Biochemist: The target is a Mur ligase family protein with a glutamate ligase domain, from Ecdysozoa. Its sequence, possibly a single domain, is: MLAVAAVVQSLGLDLSKLPLALENFGVTKGRGSIHKAKYNGKCVHLIDDFYNANPASMKAAIRTLGTYSNRRKVALLGDMLELGNESVMFHTKLLDFIIECGTNKVYAVGKFMLELYRILPSNIKGTHFSDTNQPKSDLSNIVQNNDVILVKGSRGMEMNLIVQRFIVEY

The starting binder is a nanobody, numbered sequentially along its chain: QVQLQESGGGLVQAGGSLRLSCVASGRTISTDNVVWFRQAPGKERKFVAAIADDQTFFAESVKGRFTISRDNAKNTVHLQMNSLKPEDTAVYYCHSYGSDSYDHYWGKGTQVTVSS

Here is the predicted structure of the unmutated complex.
């Protein structure tokens, strides 16, 4: 009889080291750097990656957000422009990845992101905005102390205007 | 003080079934997002399934074979694994987190081994 324990030991796996392996889920070297920032007395970490948004770069940014342990993970996502007839599908397909990566709250900007917003589970659903004007004024309701905040969308969505409301420490 | 405990793993023949449980103590997980991951030796950790509110999510490789459910009276989430294949062999981990908490909780994992 080949017991499960014998199979695990023959492969050289040490199950007591799994919590340590989970800690290595954090930030990988040379990927997804973050900047300390302040908004209205709240200290946060920003991932400002608002250039060249497409499905691959959006998924990569969400994965980077997901690597930060012991922080509330907030995503401010603007539309990915220039995706053609499948735009809605590319935005709504982010949902599975958002859940997979442990995102705590999603705020959506733009018409395609409205379709993602509509299908978000209620416990991670923030607010939908048609453009960046309102989230700039709503940051006090979005930002909590010790957040990690991803800000990303196509350049035409002007997501950089949200980042400008923070005092970023480079 | 918060602990997640996975159970229900073991050795099973291909085509068989197992039911994994993730039981939480020190925290109510009924409103958490609960995510199952798996990791085969020498491989990256991969998403398996999740439950958030009343919505369920599945990796393509397990759709139609696995289901996920809550038992809130027992503070437990179950992963029912049917039609198991050798490629489902891995350590399965439970991960729980809430919308307004920056704490993410992980179990220690349970081994699933599917033999030919």
């Amino acid at each position: 009889m080949l017991a499960v324990a014998a199979v695990v030991q023959s492969l050289g796996l040490d199950l007591s080291k799994l919590p340590l392996a989970l800690e290595n889920f954090g930030v990988t070297k040379g990927r997804g750097s973050i900047h300390k920032a302040k908004y209205n007395g709240k200290c946060v970490h920003l991932i400002d990656d608002f250039y060249n948004a497409n499905p691959a770069s959006m998924k990569a940014a969400i994965r980077t957000l997901g690597t930060y342990s012991n922080r509330r993970k907030v995503a401010l996502l603007g539309d990915m422009l220039e995706l053609g007839n499948e735009s809605v599908m590319f935005h709504t397909k982010l949902l599975d990845f958002i859940i997979e990566c442990g995102t705590n709250k999603v705020y959506a900007v733009g018409k395609f992101m409205l379709e993602l917003y509509r299908i978000l589970p209620s416990n991670i659903k923030g607010t939908h905005f048609s453009d960046t004007n309102q989230p700039k004024s709503d940051l006090s309701n979005i930002v909590q102390n010790n957040d990690v905040i991803l800000v990303k969308g196509s350049r035409g969505m002007e997501m950089n205007l949200i980042v400008q409301r923070f005092i970023v420490e480079y | 003080q918060v602990q997640l405990q996975e159970s229900g793993g073991g050795l099973v023949q291909a085509g068989g079934s197992l039911r994994l449980s993730c039981v939480a103590s020190g925290r109510t997980i009924s409103t958490d997002n609960v995510v199952w991951f798996r990791q085969a030796p020498g491989k990256e950790r991969k998403f398996v399934a999740a439950i958030a509110d009343d919505q369920t999510f599945f990796a393509e490789s397990v759709k139609g074979r696995f289901t996920i459910s809550r038992d809130n009276a027992k503070n437990t989430v179950h992963l029912q694994m049917n039609s198991l294949k050798p490629e489902d062999t891995a350590v399965y981990y439970c991960h729980s987190y809430g919308s307004d908490s920056y704490d993410h909780y992980w179990g220690k994992g349970t081994q699933v081994t599917v033999s030919s």

Where is the site?

Structural biologist: It spans a target helix carrying Leu95, Asp96, Ile99 and Glu100, and loops around Arg72, Gly102 and Pro121 to Ile124. Every structure and outcome here is computed rather than measured.

Biochemist: Does G98A reduce the binder's affinity for the target?

Structural biologist: Yes, predicted affinity falls, so the starting design remains our reference, the best so far. In CDR3, the backbone of Gly98 hydrogen-bonds to target Asn104. The alanine variant has no reliable pose; perhaps the loop needs glycine's backbone freedom.

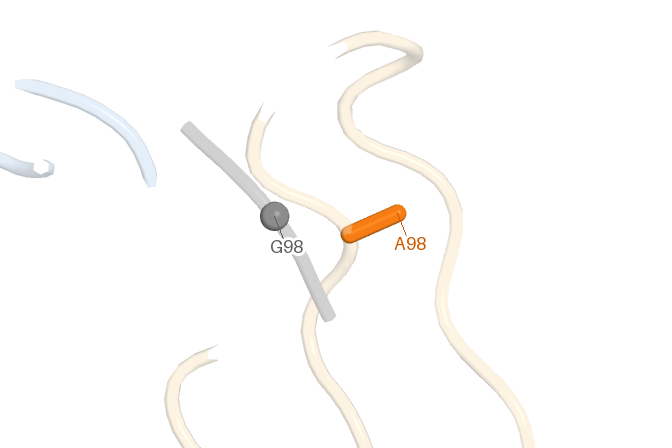
G98A is laid onto the earlier pose, old side chain gray and new orange, with no target residue (blue elsewhere) close enough to draw. These views use one predicted model apiece and draw its polar contacts as dashes; the text follows the consensus of the predictions, so the two can differ.

Biochemist: Is V35F something I'd regret ordering, binding-wise?

Structural biologist: Probably; predicted binding gets worse. Val35 in CDR1 only grazes target Ile99, and with phenylalanine the binder cannot be placed with confidence. A loose contact may not mean room for a ring.

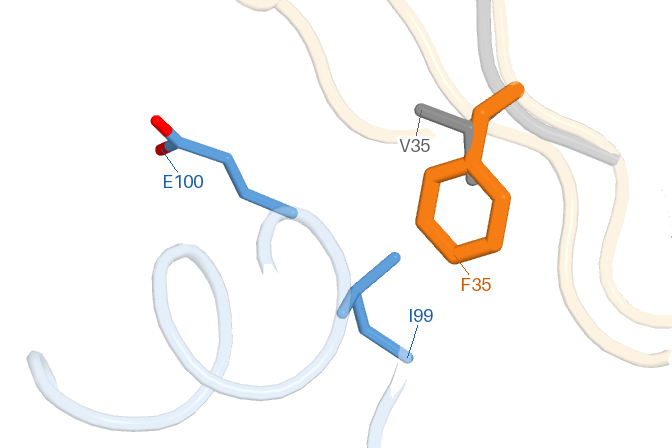
V35F is laid onto the earlier pose beside target Ile99 and Glu100.

Biochemist: Does F57Y undermine what the reference already does well?

Structural biologist: Yes, it undermines modelled binding. Phe57 in CDR2 rests against target Leu95, Asp96, Ile99 and Pro121. Tyrosine leaves the pose uncertain, possibly because its hydroxyl is hard to accommodate on this largely nonpolar patch as the binder now sits.

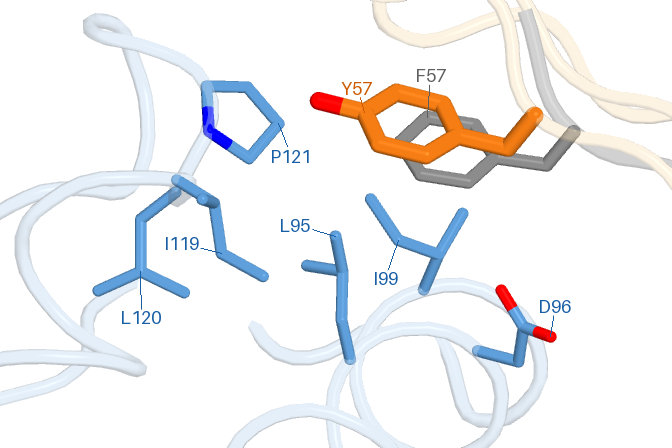
F57Y is shown with target Leu95, Asp96, Ile99 and Pro121.

Biochemist: What's the effect of Y97S on binding?

Structural biologist: Negative, by prediction. Tyr97 in CDR3 lies along target Gly102, Thr103 and Asn104 and hydrogen-bonds to the backbone of Ile99 and Thr103. Serine keeps a hydroxyl but gives no convincing complex, suggesting that the ring's reach and surface matter.

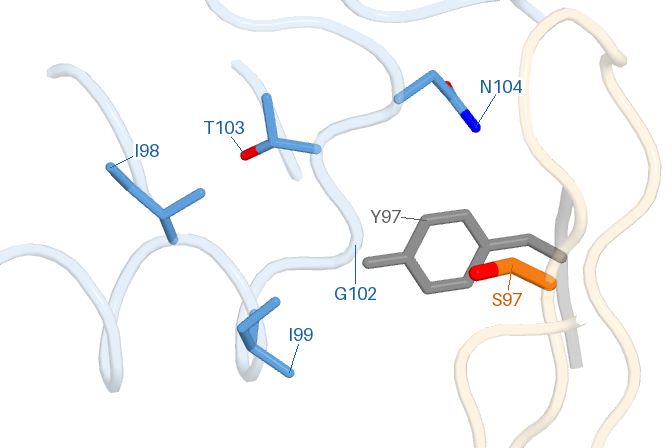
Y97S is shown with target Ile99, Gly102, Thr103 and Asn104.

Biochemist: Is the Y97W variant better, worse or the same as the reference?

Structural biologist: Far better in the predictions, and it becomes the reference. Trp97 covers target Ile99, Gly102 and Asn104, keeping the hydrogen bond to Thr103's backbone but not Ile99's. The pose shifts: binder Asn33 meets target Ile124, binder His104 hydrogen-bonds to target Gly102's backbone, and binder Gln55 leaves target Pro121. The broader ring probably fits the junction of helix and loop better.

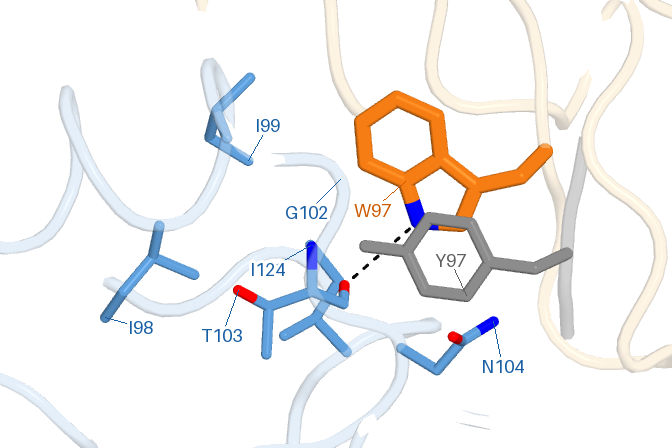
Y97W is shown with target Ile99, Gly102, Thr103, Asn104 and Ile124.

Biochemist: Do N33D and W97L together reduce affinity?

Structural biologist: Yes, predicted affinity drops sharply. In the reference, Asn33 in CDR1 hydrogen-bonds to target Asn123 and touches Ile124, while binder Trp97 lies over target Gly102. The variant has no dependable pose. Aspartate removes a hydrogen-bond donor and leucine removes the ring, but I can't divide the blame.

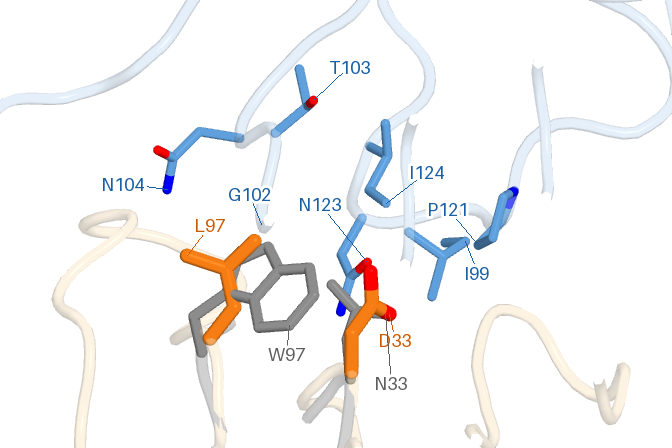
N33D and W97L are laid onto the earlier pose near target Ile99, Gly102, Asn123 and Ile124.

Biochemist: Would I regret ordering F57Y with Trp97 in place?

Structural biologist: Probably; computed binding gets far worse. Binder Phe57 now sits against target Leu95, Asp96 and Ile99, and tyrosine again leaves the placement unresolved. Trp97 apparently does nothing to accommodate the hydroxyl.

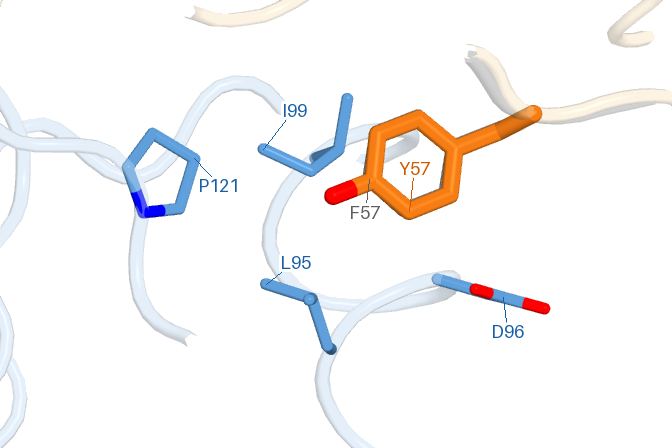
F57Y is laid onto the earlier pose beside target Leu95, Asp96, Ile99 and Pro121.

Biochemist: Does pairing A52Y with F57Y undermine the reference?

Structural biologist: No, the pair improves predicted binding, and both carry forward. In CDR2, Ala52 reaches only target Pro121, whereas Tyr52 spans Ile99, Pro121 and Ile124. Binder Tyr57 keeps target Leu95 and Ile99 and trades Asp96 for Pro121.

The pose shifts too. Binder Val35 settles on target Ile99, framework Phe47 meets target Asp96, and framework Glu44 forms a salt bridge with target Arg63. Binder Thr31, Asn33 and Asp53 lose their respective contacts with target Asn123, Ile124 and Pro121. Since F57Y alone fares badly, I infer that Tyr52 fills out the hydrophobic patch and reseats the binder so that Tyr57 fits. Without a variant carrying only A52Y, I can't say whether Tyr57 helps.

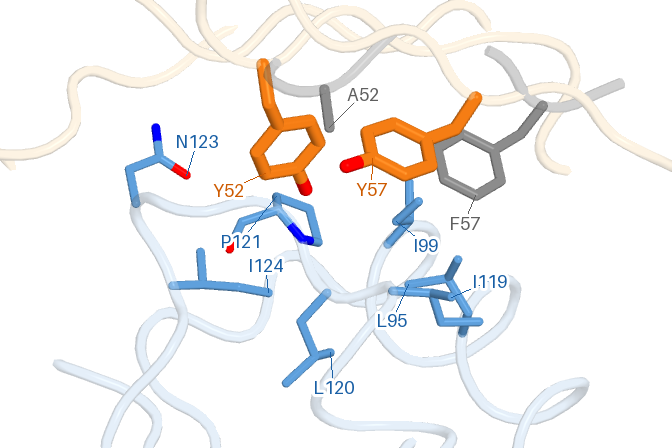
A52Y and F57Y are shown with target Leu95, Ile99, Pro121 and Ile124.

Biochemist: What does D53G do to binding?

Structural biologist: Neutral, as modelled, so the reference stands. Asp53 in CDR2 only brushes target Asn123, as does glycine. Binder Gln55 regains target Pro121, while binder Glu44 loses its salt bridge. The aspartate seems to contribute little.

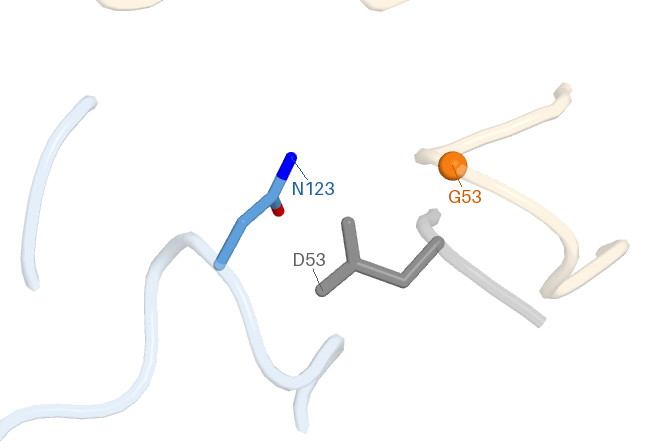
D53G is shown beside target Asn123.

Biochemist: Is A59Y better, worse or the same for binding?

Structural biologist: Better, by prediction, and it joins the reference. Alanine and tyrosine at this CDR2 position both merely skim target Asp96, so the local contact doesn't explain it. The benefit may be indirect: binder Tyr52 gains contact with target Asn123, and binder Gln55 with target Pro121.

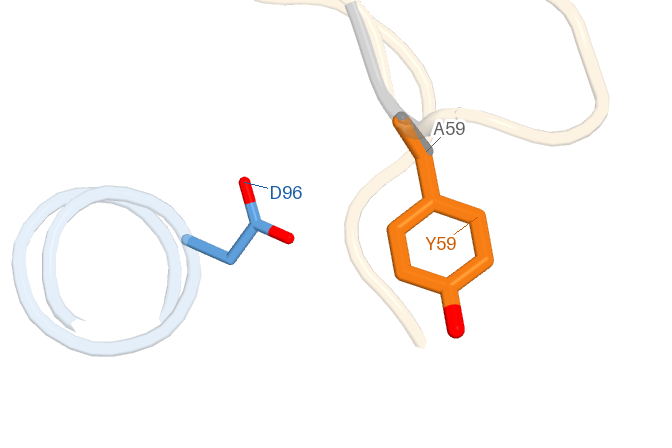
A59Y is shown near target Asp96, with the old binder laid onto the new pose.

Biochemist: Does D53G reduce affinity in this background?

Structural biologist: No, expected affinity stays about level, and Asp53 is kept. It now rests against target Asn123, and glycine loosens that contact at no apparent cost. A visible contact need not be an important one.

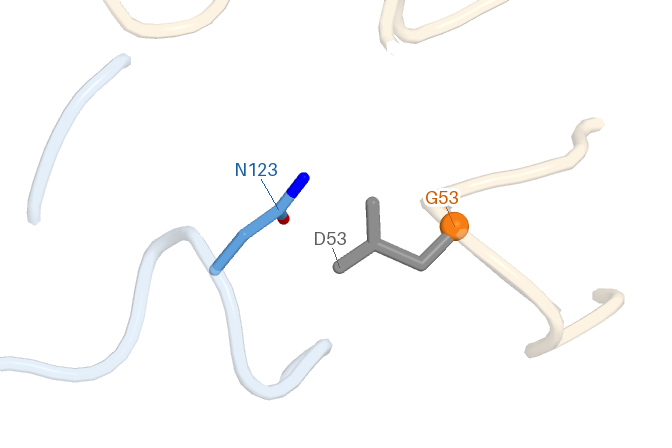
D53G is shown with target Asn123.

Biochemist: Is Y52N a substitution I'd regret ordering?

Structural biologist: Probably; predicted binding gets much worse. Binder Tyr52 bridges target Ile99, Pro121, Asn123 and Ile124, and asparagine yields no trustworthy pose. A short polar amide presumably cannot replace a ring on this mostly hydrophobic surface.

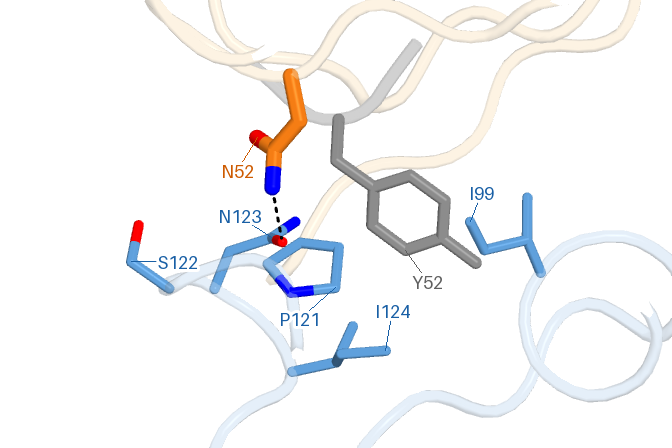
Y52N is shown with target Ile99, Pro121, Asn123 and Ile124.

Biochemist: Do N33K and Y59L together undermine what the reference does well?

Structural biologist: Yes, severely, in the predictions. Binder Asn33 hydrogen-bonds to target Asn123, while binder Tyr59 hardly reaches target Asp96. With both replaced, no clear pose emerges. Lysine may be too long for that bond, or leucine may forfeit tyrosine's benefit; this variant can't separate them.

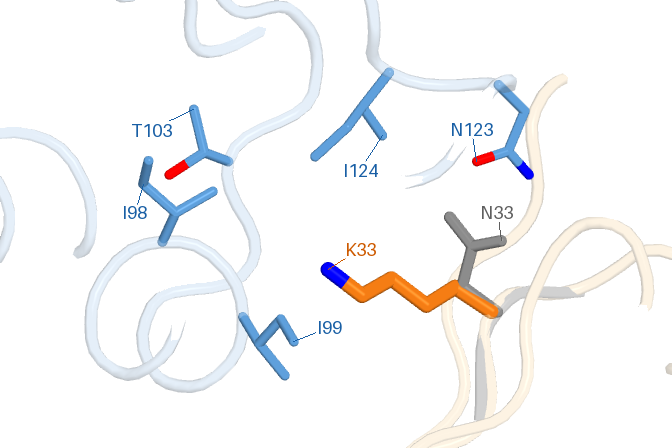
N33K is laid onto the earlier pose near target Ile99, Thr103, Asn123 and Ile124.

Biochemist: What's the effect of N33S alone?

Structural biologist: Negative, with a large predicted loss. Binder Asn33 offers its amide to target Asn123, and with serine the complex is uncertain. Serine is probably too short to make that hydrogen bond, and here the loss traces to position 33 alone.

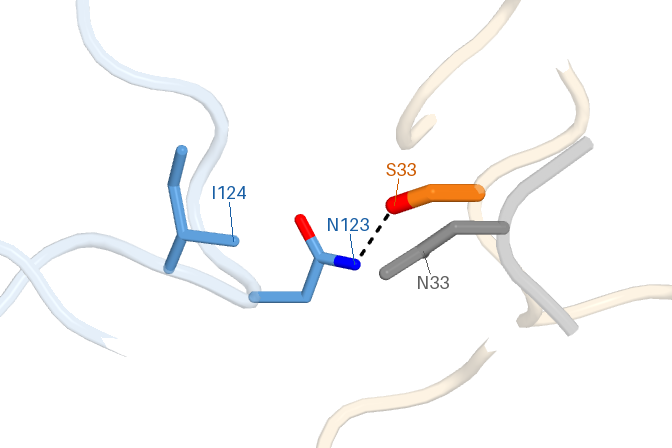
N33S is shown with target Asn123 and Ile124.

Biochemist: Is D103N better, worse or the same as the reference?

Structural biologist: About the same in computed binding, so it isn't adopted. Either residue at this CDR3 position sits at the fringe of target Ser69 and Asn70, so the charge seems unimportant. Binder His104 gains contact with target Gly102, without clear benefit.

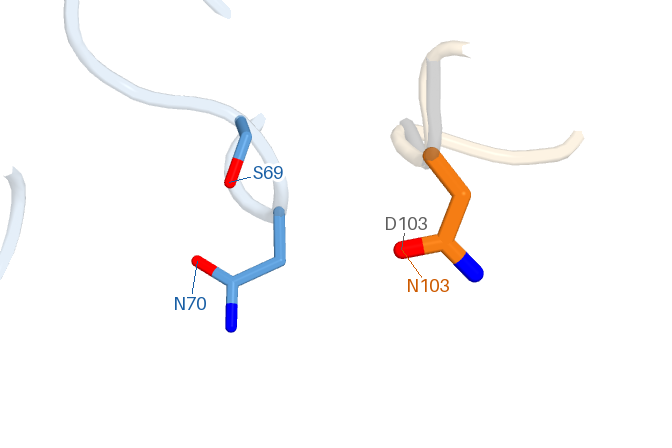
D103N is shown near target Ser69 and Asn70, with the old binder laid onto the new pose.

Biochemist: Which design comes out best overall?

Structural biologist: The one carrying A52Y, F57Y, A59Y and Y97W, which has a confidently modelled interface and is predicted to bind far better than the start: QVQLQESGGGLVQAGGSLRLSCVASGRTISTDNVVWFRQAPGKERKFVAAIYDDQTYFYESVKGRFTISRDNAKNTVHLQMNSLKPEDTAVYYCHSWGSDSYDHYWGKGTQVTVSS

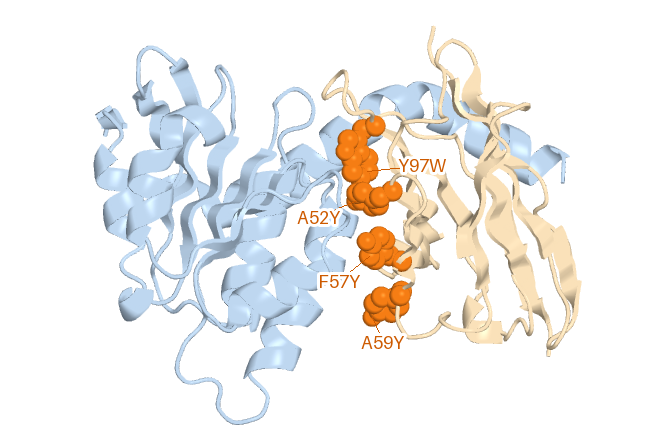
The whole final complex is shown with the target pale blue, the binder pale orange and side chains that differ from the start as orange spheres.

Biochemist: What does this target want from a binder?

Structural biologist: The predictions favor large aromatics at binder positions 52 and 97: tyrosine across target Ile99, Pro121 and Ile124, and tryptophan, which ends up against target Gly102. They favor binder Asn33 for its hydrogen bond to target Asn123, and Tyr59 for less clear reasons. Binder position 57 presents a ring to target Leu95 and Ile99, with tyrosine tolerated only alongside Tyr52.

Other binder contacts are never varied. Framework Phe37 and Phe47 lie against target Glu100, and Glu44 pairs with target Arg63. Gln55 hydrogen-bonds to target Ser122, His104 does so to target Lys73, and Tyr102 covers the target loop from Asn70 to Arg72.

The predictions argue against small polar residues at binder positions 52 and 97, serine at 33, phenylalanine at 35 and alanine at 98, though the last two appear only in the starting background. Asp53 and Asp103 look replaceable. A substitution that scores poorly alone can still belong in a better design once a neighbor changes.